The binder covers a largely helical surface of its target, a DUF732 domain-containing protein from Oscillatoriales. Hydrophobic side chains make up much of this patch, with charged and polar ones around them. The binder is a nanobody of 116 residues.

Target sequence: MWKPSRIALSLALVLCTATQAKAQDFEEFLQGILTPEEIQVHQQVGSKKAMQLARETCTALNAGDSVTEFATEVAQAIASEGLPQEQLEVRALYSGKIIAVGVAMFCPEHLMQLQELQP

Starting binder sequence: EVQLVESGGGLVQAGGSLRLSCAASGSISSILSEGWYRQAPGKQRVVVASILFNDDTYYSNSVKGRFTISRDNAKNTVYLQMNSLKPEDTAVYYCWLFDPDLELYWGQGTQVTVSS

In silico complex, binder last:
């Protein structure tokens, strides 16, 4: 029987911290920082898509995009949905929180860029 | 507002150890993450370690296995235990705190110098 604990432990430690903590702890933390309006957006988006956005943020930053560039792409996608103005604002605030939490949780090497997202 | 004060820096010989502390004060309701960045002479500030609200930790590859981040929530203090120090660990170490309002706070930095 191969001894997976050494290689699997190193990969599992990285994957475990990224996978186990991400699903349950990501959702729990978001519920604590979202406004009531943003919670309604989160219920429509769903935990899977919110986590996907958080992970895509880190993928983009690791590939060399700035957080401002990625946030702009997200904002443009939201704007193309044809939503009323007040709904667009809540969606943008919500998405900004997903991006920020994603960086803090999954790619803290990019954390300093979050200061560029000031309104 | 939150203020962060680092302490524990200094001069140490290679192979030695130091423990940095970062005490937070002010209106602290909760914390998303805390951690340490460092800036070596002539280089950009880079991540060293972080600890999340759920105690999950991250370490950069250059310090993994040698440094340990921990915190004492009763004292609002985060620690960086630095063992097996090398000359390339010489830097100004900055602590940071990221709160639920998505505000990022930085300390003033503490110098760590590792002589060969």
């Amino acid at each position: 029987m191969w001894k997976p604990s050494r290689i699997a432990l190193s990969l599992a430690l990285v994957l475990c911290t990224a996978t186990q903590a991400k699903a349950q702890d990501f959702e729990e933390f978001l519920q604590g920082i979202l406004t009531p309006e943003e919670i309604q957006v989160h219920q429509q988006v769903g935990s899977k898509k919110a986590m996907q956005l958080a992970r895509e943020t880190c993928t983009a930053l690791n590939a060399g995009d700035s957080v401002t560039e990625f946030a702009t792409e997200v904002a443009q996608a939201i704007a193309s949905e044809g939503l009323p103005q007040e709904q667009l604002e809540v969606r943008a605030l919500y998405s900004g929180k997903i991006i920020a939490v994603g960086v803090a949780m999954f790619c803290p090497e990019h954390l300093m860029q979050l200061q560029e997202l000031q309104p | 507002e939150v203020q962060l004060v680092e302490s524990g820096g200094g001069l140490v010989q290679a192979g030695g150890s130091l423990r940095l502390s970062c005490a937070a004060s002010g209106s602290i309701s909760s914390i998303l993450s805390e951690g340490w960045y460092r800036q070596a002479p002539g280089k950009q500030r880079v991540v060293v370690a972080s600890i999340l609200f759920n105690d999950d930790t991250y370490y950069s590859n250059s310090v993994k296995g040698r440094f340990t981040i921990s915190r004492d929530n009763a004292k609002n203090t985060v620690y960086l235990q630095m063992n097996s120090l090398k000359p390339e660990d010489t830097a100004v170490y900055y602590c940071w705190l990221f709160d639920p309002d998505l505000e990022l706070y930085w300390g003033q930095g503490t110098q760590v110098t590792v002589s060969s």

Numbering runs sequentially along each chain, rather than by an antibody scheme. All structures here are modelled, and every verdict on binding is a prediction from those models, not a measurement. Each design makes substitutions in the baseline, the best binder so far, and is compared with it.

## Design 1: S50V+Y58F

Both positions lie in the binder's CDR2, where S50 grazes the target's P108 and Y58 rests against it. One would expect the S50V+Y58F variant to bind more weakly than the baseline, so neither substitution is kept. V50 and F58 both pack on P108, and the binder's F98 gains contact with target L111. These contacts do not explain the loss. Each substitution removes a hydroxyl, but neither can be blamed individually.

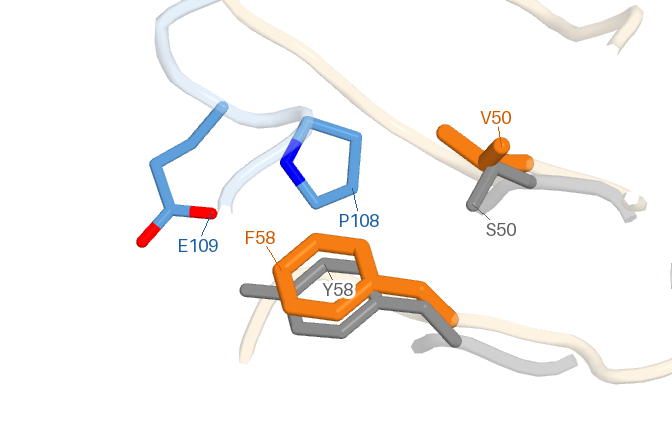
S50V+Y58F near target P108 and E109, with old side chains in gray, new ones in orange and target residues in blue. The close-ups each come from a single predicted structure, whose polar contacts are dashed; the discussion ignores those that don't recur across predictions.

## Design 2: S30R

The binder's S30, in CDR1, has no lasting contact with the target. Carrying S30R, the binder probably binds about as well as the baseline, and serine stays. The arginine lies against target F29 but forms no salt bridge, and that packing alone seems to add little.

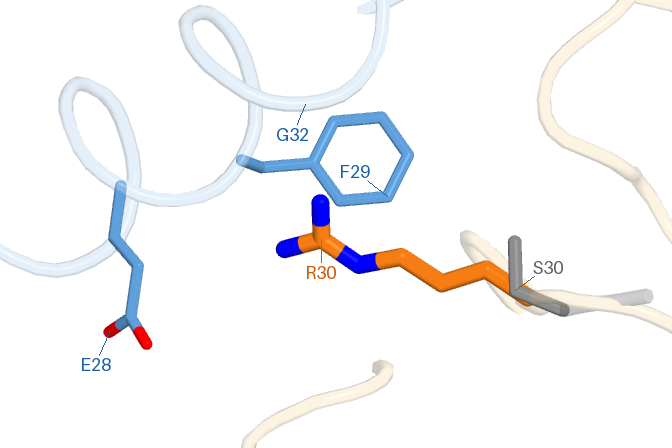
S30R beside target E28, F29 and G32.

## Design 3: P100R

In CDR3, the binder's P100 only brushes target F29 and I33. The prediction for P100R is a gain in affinity, and this design becomes the baseline. R100 packs on F29 and hydrogen-bonds to the backbone of target G32. Elsewhere, binder L102 reaches target I33, and binder Y37 adds a hydrogen bond to the backbone of target M112. Replacing a rigid proline with a long, flexible residue may let the loop settle more comfortably.

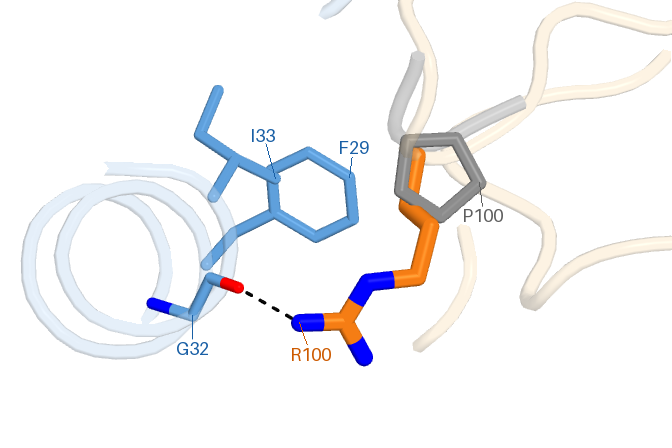
P100R with target F29, G32 and I33.

## Design 4: S50Y

In the new baseline, binder S50 sits against target P108. I read S50Y as a predicted loss for binding, and it is dropped. The tyrosine keeps the P108 contact and hydrogen-bonds to the backbone of target M105, and a few contacts appear elsewhere. However, the binder's framework residue Y37 loses its hydrogen bonds to the target backbone at E109, L111 and M112. The ring may be too large for this spot, shifting how the surfaces meet.

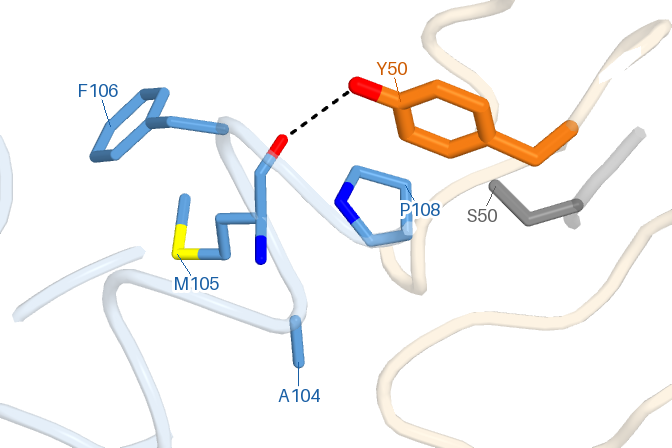
S50Y among target A104, M105, F106 and P108.

## Design 5: R100F+L104E

Both substitutions fall in CDR3. Binder R100 contacts target F29 and G32, while binder L104 packs on target L111 and Q115. This variant is expected to bind far more weakly than the baseline and is discarded. It yields no reliable pose, so there are no new contacts to read. Putting a charge against the hydrophobic L111 could be costly, but the phenylalanine may also contribute.

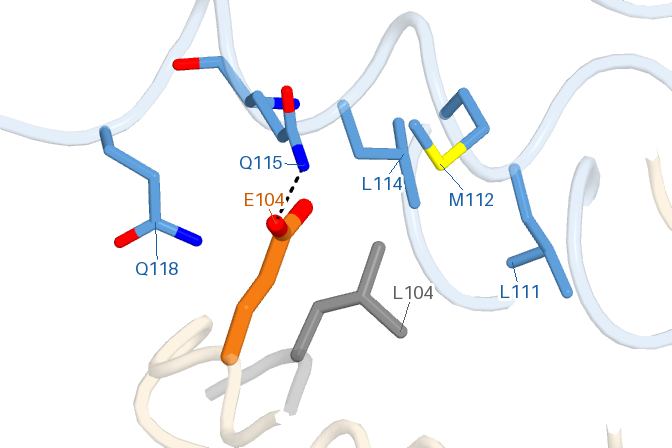
L104E with target L111, M112, L114, Q115 and Q118.

## Design 6: L32I+D56E

The binder's L32, in CDR1, nestles against target F29, V101 and A104. Its D56, in CDR2, lies near the like charge of target D25. With L32I+D56E, the binder is probably weaker than the baseline, which stands. E56 forms a salt bridge with target K22, and binder Y58 hydrogen-bonds to target E109, but I32 retains only F29. The lost hydrophobic packing may outweigh the polar gains, though this pair cannot separate the effects.

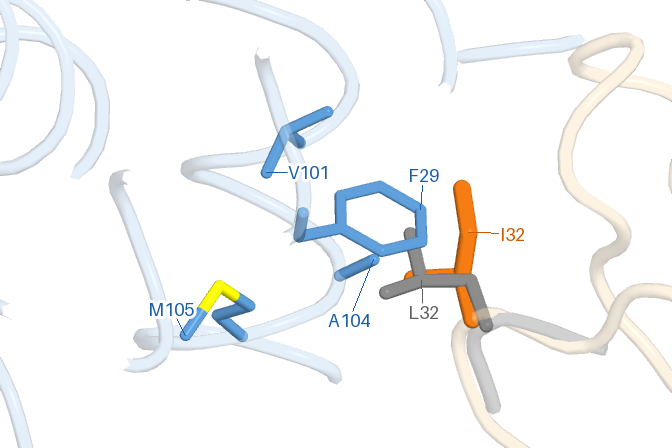
L32I facing target F29, V101, A104 and M105.

## Design 7: Y58W

The binder's Y58 lies against target P108. The forecast for Y58W is little change in affinity, so tyrosine is retained. The larger ring covers both P108 and E109, while binder Y37 loses its hydrogen bonds to the backbone of target P108, E109 and L111. Gain and loss may cancel. Notice that those bonds can disappear without an overall predicted penalty.

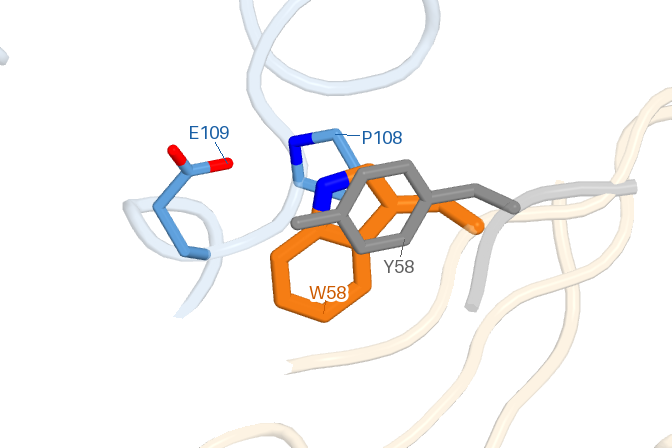
Y58W next to target P108 and E109.

## Design 8: L102I

The binder's L102, in CDR3, packs on target I33 and K97, and its backbone hydrogen-bonds to target Q118. As I see it, the model makes L102I a loss for binding, and leucine stays. I102 keeps the hydrogen bond but packs on target A100 instead of I33 and K97. Isoleucine branches closer to the backbone, which probably makes it a poorer shape for spanning this patch.

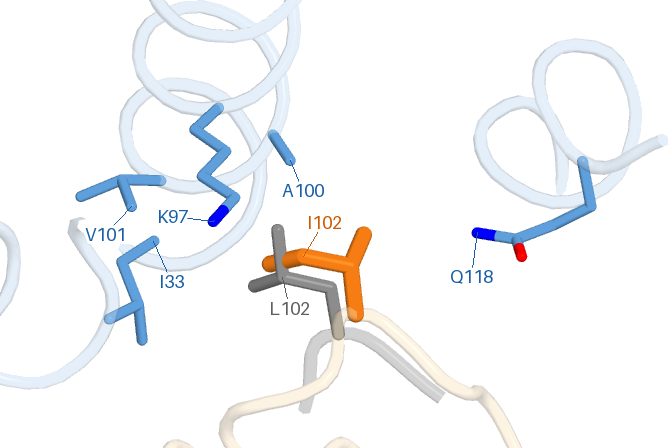
L102I amid target I33, K97, A100, V101 and Q118.

## Design 9: L52G

In CDR2, binder L52 leans on target M105. One would expect L52G to loosen binding relative to the baseline, and it is set aside. Glycine makes no steady contact, and binder Y37 loses its bond to the backbone of target L111, although binder Y58 now touches target E109. The likely cost is leaving the methionine less covered, perhaps along with a floppier loop.

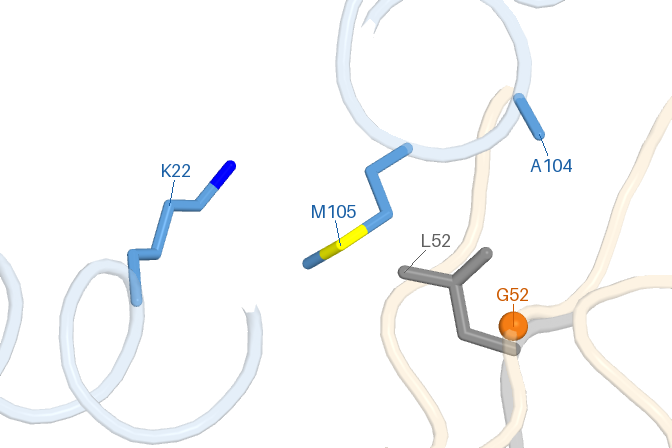
L52G near target K22, A104 and M105.

## Design 10: R100K

Binder R100 rests on target F29 and hydrogen-bonds to the backbone of target G32. Carrying R100K, the binder is predicted to match the baseline, so arginine remains. The lysine gives up both contacts and packs on target I33, which binder L102 no longer touches. Arginine's particular contacts therefore seem dispensable.

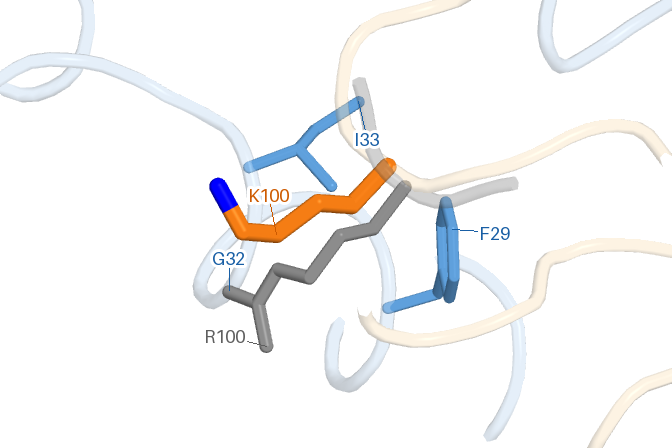
R100K alongside target F29, G32 and I33.

## Design 11: L104M

The binder's L104 contacts target L111 and Q115. L104M registers as a likely neutral change for affinity and is not carried forward. Methionine touches the same residues, suggesting that another flexible hydrophobic side chain of similar size can do leucine's job.

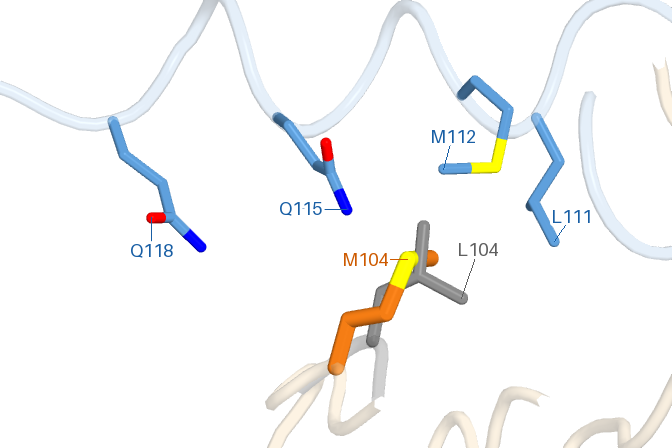
L104M with target L111, M112, Q115 and Q118.

## Design 12: R100E+E103I

Binder R100 engages target F29 and G32, while E103, also in CDR3, barely reaches target Q118. My reading is that R100E+E103I is a predicted gain for binding, and it becomes the baseline. E100 only skims target F29 and I33, and I103 only skims Q118, so direct contacts do not explain the improvement. Loop shape or charge distribution may matter. Neither substitution can take the credit alone, but position 100 evidently need not be positive.

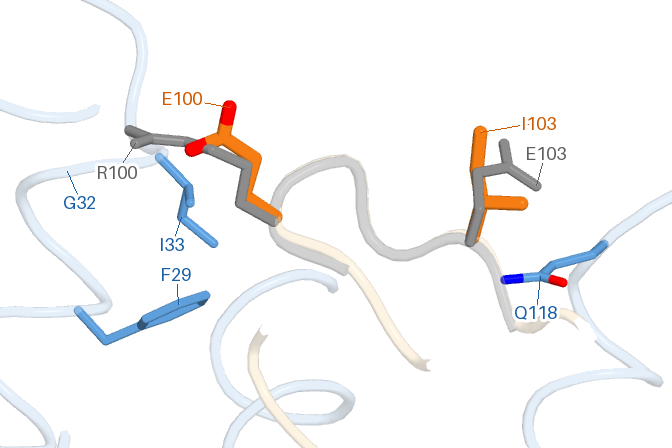
R100E+E103I with target F29, G32, I33 and Q118.

## Design 13: L104G

Binder L104 still packs on target L111 and Q115. The L104G variant should, by prediction, bind less tightly than the baseline, and it is not kept. Glycine loses both contacts, and binder Y37 loses its backbone partners at target P108, E109 and L111. New contacts elsewhere, including a hydrogen bond from binder R45 to target Q115, do not compensate. Removing the side chain probably leaves a gap that the interface rearranges around.

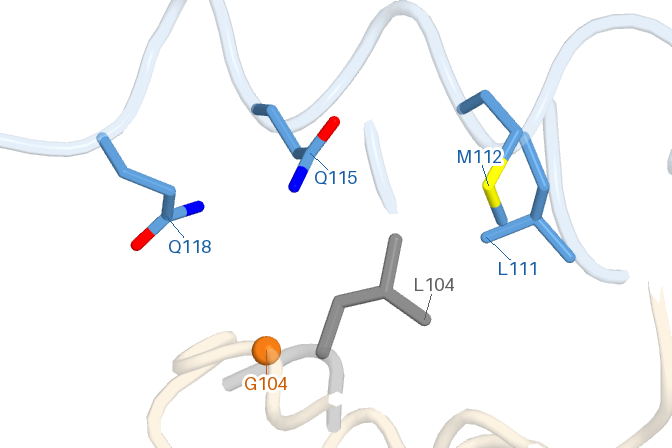
L104G beside target L111, M112, Q115 and Q118.

## Design 14: L32I

This substitution now appears alone, at the binder leucine that touches target F29, V101 and A104. With L32I, the binder is probably weaker than the baseline, so leucine stays. Again isoleucine holds only F29, and packing by binder S50, N54 and L102 also diminishes, though binder E100 gains target I33. Leucine's shape apparently reaches V101 and A104 where its isomer cannot, which could also account for design 6.

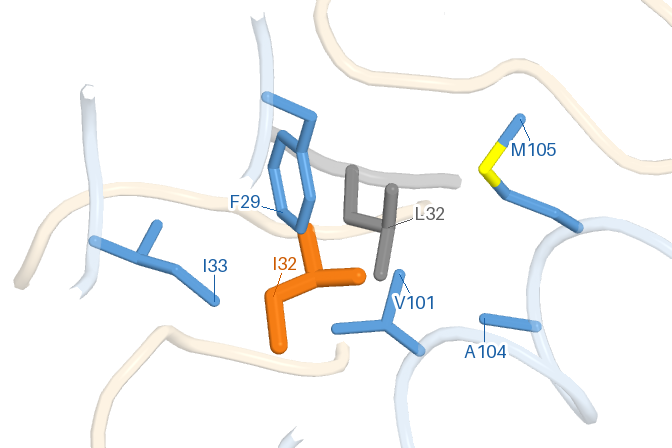
L32I with target F29, I33, V101, A104 and M105.

## Design 15: L102I+L104F

In this baseline, binder L102 packs on target I33, K97 and A100, and binder L104 on target L111 and Q115. The outlook for L102I+L104F is a loss of affinity, and the pair is dropped. F104 adds target L114, but I102 packs only on A100, and binder Y37 loses its bonds to the target backbone at P108, E109 and L111. Since L102I was unfavorable alone, this says little about phenylalanine itself.

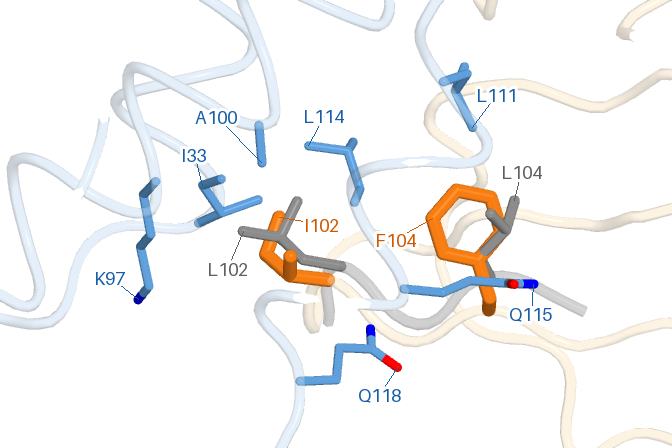
L102I+L104F among target I33, K97, A100, L111, L114, Q115 and Q118.

## Design 16: S30R

Binder S30 still lacks a steady partner, and the substitution from design 2 now meets a baseline containing E100 and I103. I take S30R to be a predicted gain for binding, and it becomes the baseline. R30 packs on target F29 and this time forms a salt bridge with target E28. Binder E100 also settles on F29, and binder D56 no longer sits close to target D25. The salt bridge plausibly makes the difference, perhaps enabled by the altered CDR3. A substitution's value can depend on its background.

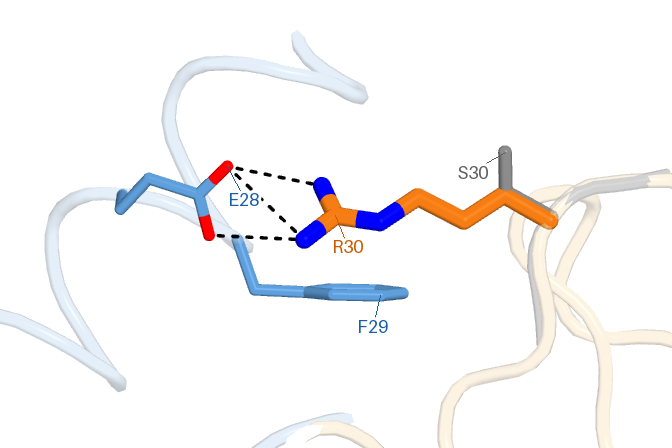
S30R against target E28 and F29.

## Design 17: S50R

The binder's small S50 packs on target P108. One would expect S50R to bind far more weakly than the baseline, and it is discarded. Like tyrosine, arginine touches P108 and hydrogen-bonds to the backbone of target M105. Binder D56 gains a salt bridge with target K22, but the one between binder R30 and target E28 breaks, and binder F53 leaves M105. Bulk probably disturbs the fit, and a partly buried charge may add to the cost.

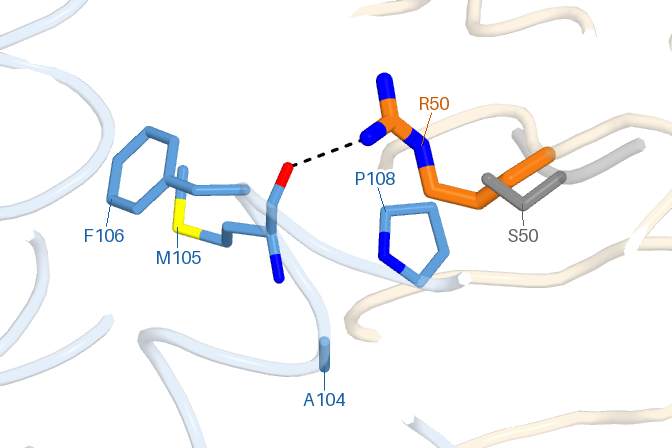
S50R near target A104, M105, F106 and P108.

## Design 18: L32M

Binder L32 remains against target F29, V101 and A104. Carrying L32M, the binder is likely to be weaker than the baseline, which is retained. Methionine keeps those contacts and adds target M105, yet binder R30 loses its salt bridge to target E28, and binder E100 leaves F29. The longer side chain may displace its neighbors, so a wider reach need not mean a better fit.

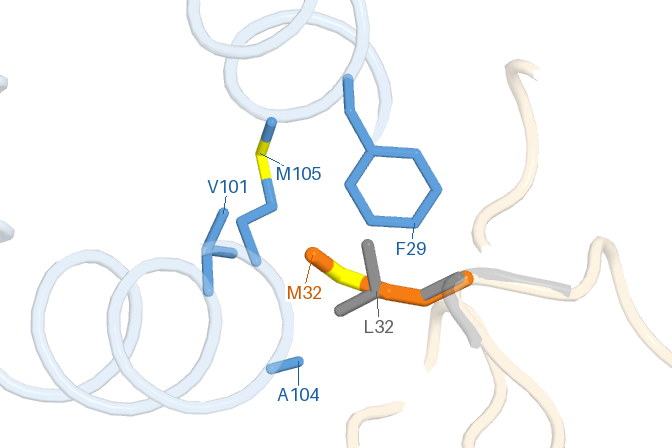
L32M facing target F29, V101, A104 and M105.

## What the target wants

The best binder overall is design 16, which differs from the start by S30R+P100E+E103I and is predicted to bind far better, with a confidently modelled interface.

Final binder sequence: EVQLVESGGGLVQAGGSLRLSCAASGSISRILSEGWYRQAPGKQRVVVASILFNDDTYYSNSVKGRFTISRDNAKNTVYLQMNSLKPEDTAVYYCWLFDEDLILYWGQGTQVTVSS

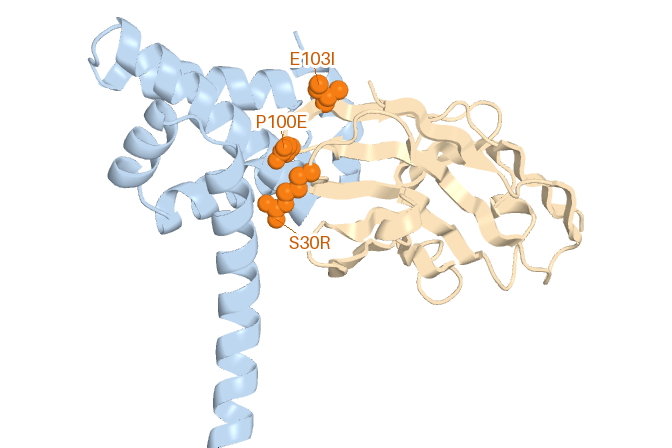
The final complex, with the target in pale blue, the binder in pale orange and side chains that differ from the start as orange spheres.

The predictions favor well-fitted hydrophobic side chains on the binder: leucine at 32 for target F29, V101 and A104, at 52 for target M105, and at 102 for target I33, K97 and A100. Binder position 104 takes leucine or methionine against target L111 and Q115. By target P108, a small serine suits binder position 50, and tyrosine or tryptophan suits 58.

The binder's Y37 hydrogen-bonds to the target backbone at P108, E109, L111 and M112, while its F53, W96, F98 and W106 supply aromatic packing. These were never substituted, so their importance is inferred from contacts alone.

Around this core, the models favor arginine at binder position 30 when it can pair with target E28, in a background with E100 and I103. They disfavor bulk at binder position 50, isoleucine at 32 or 102, methionine at 32, glycine at 52 or 104, and the combination of F100 with E104. Above all, they favor preserving the existing fit, since an added contact often comes at the expense of others.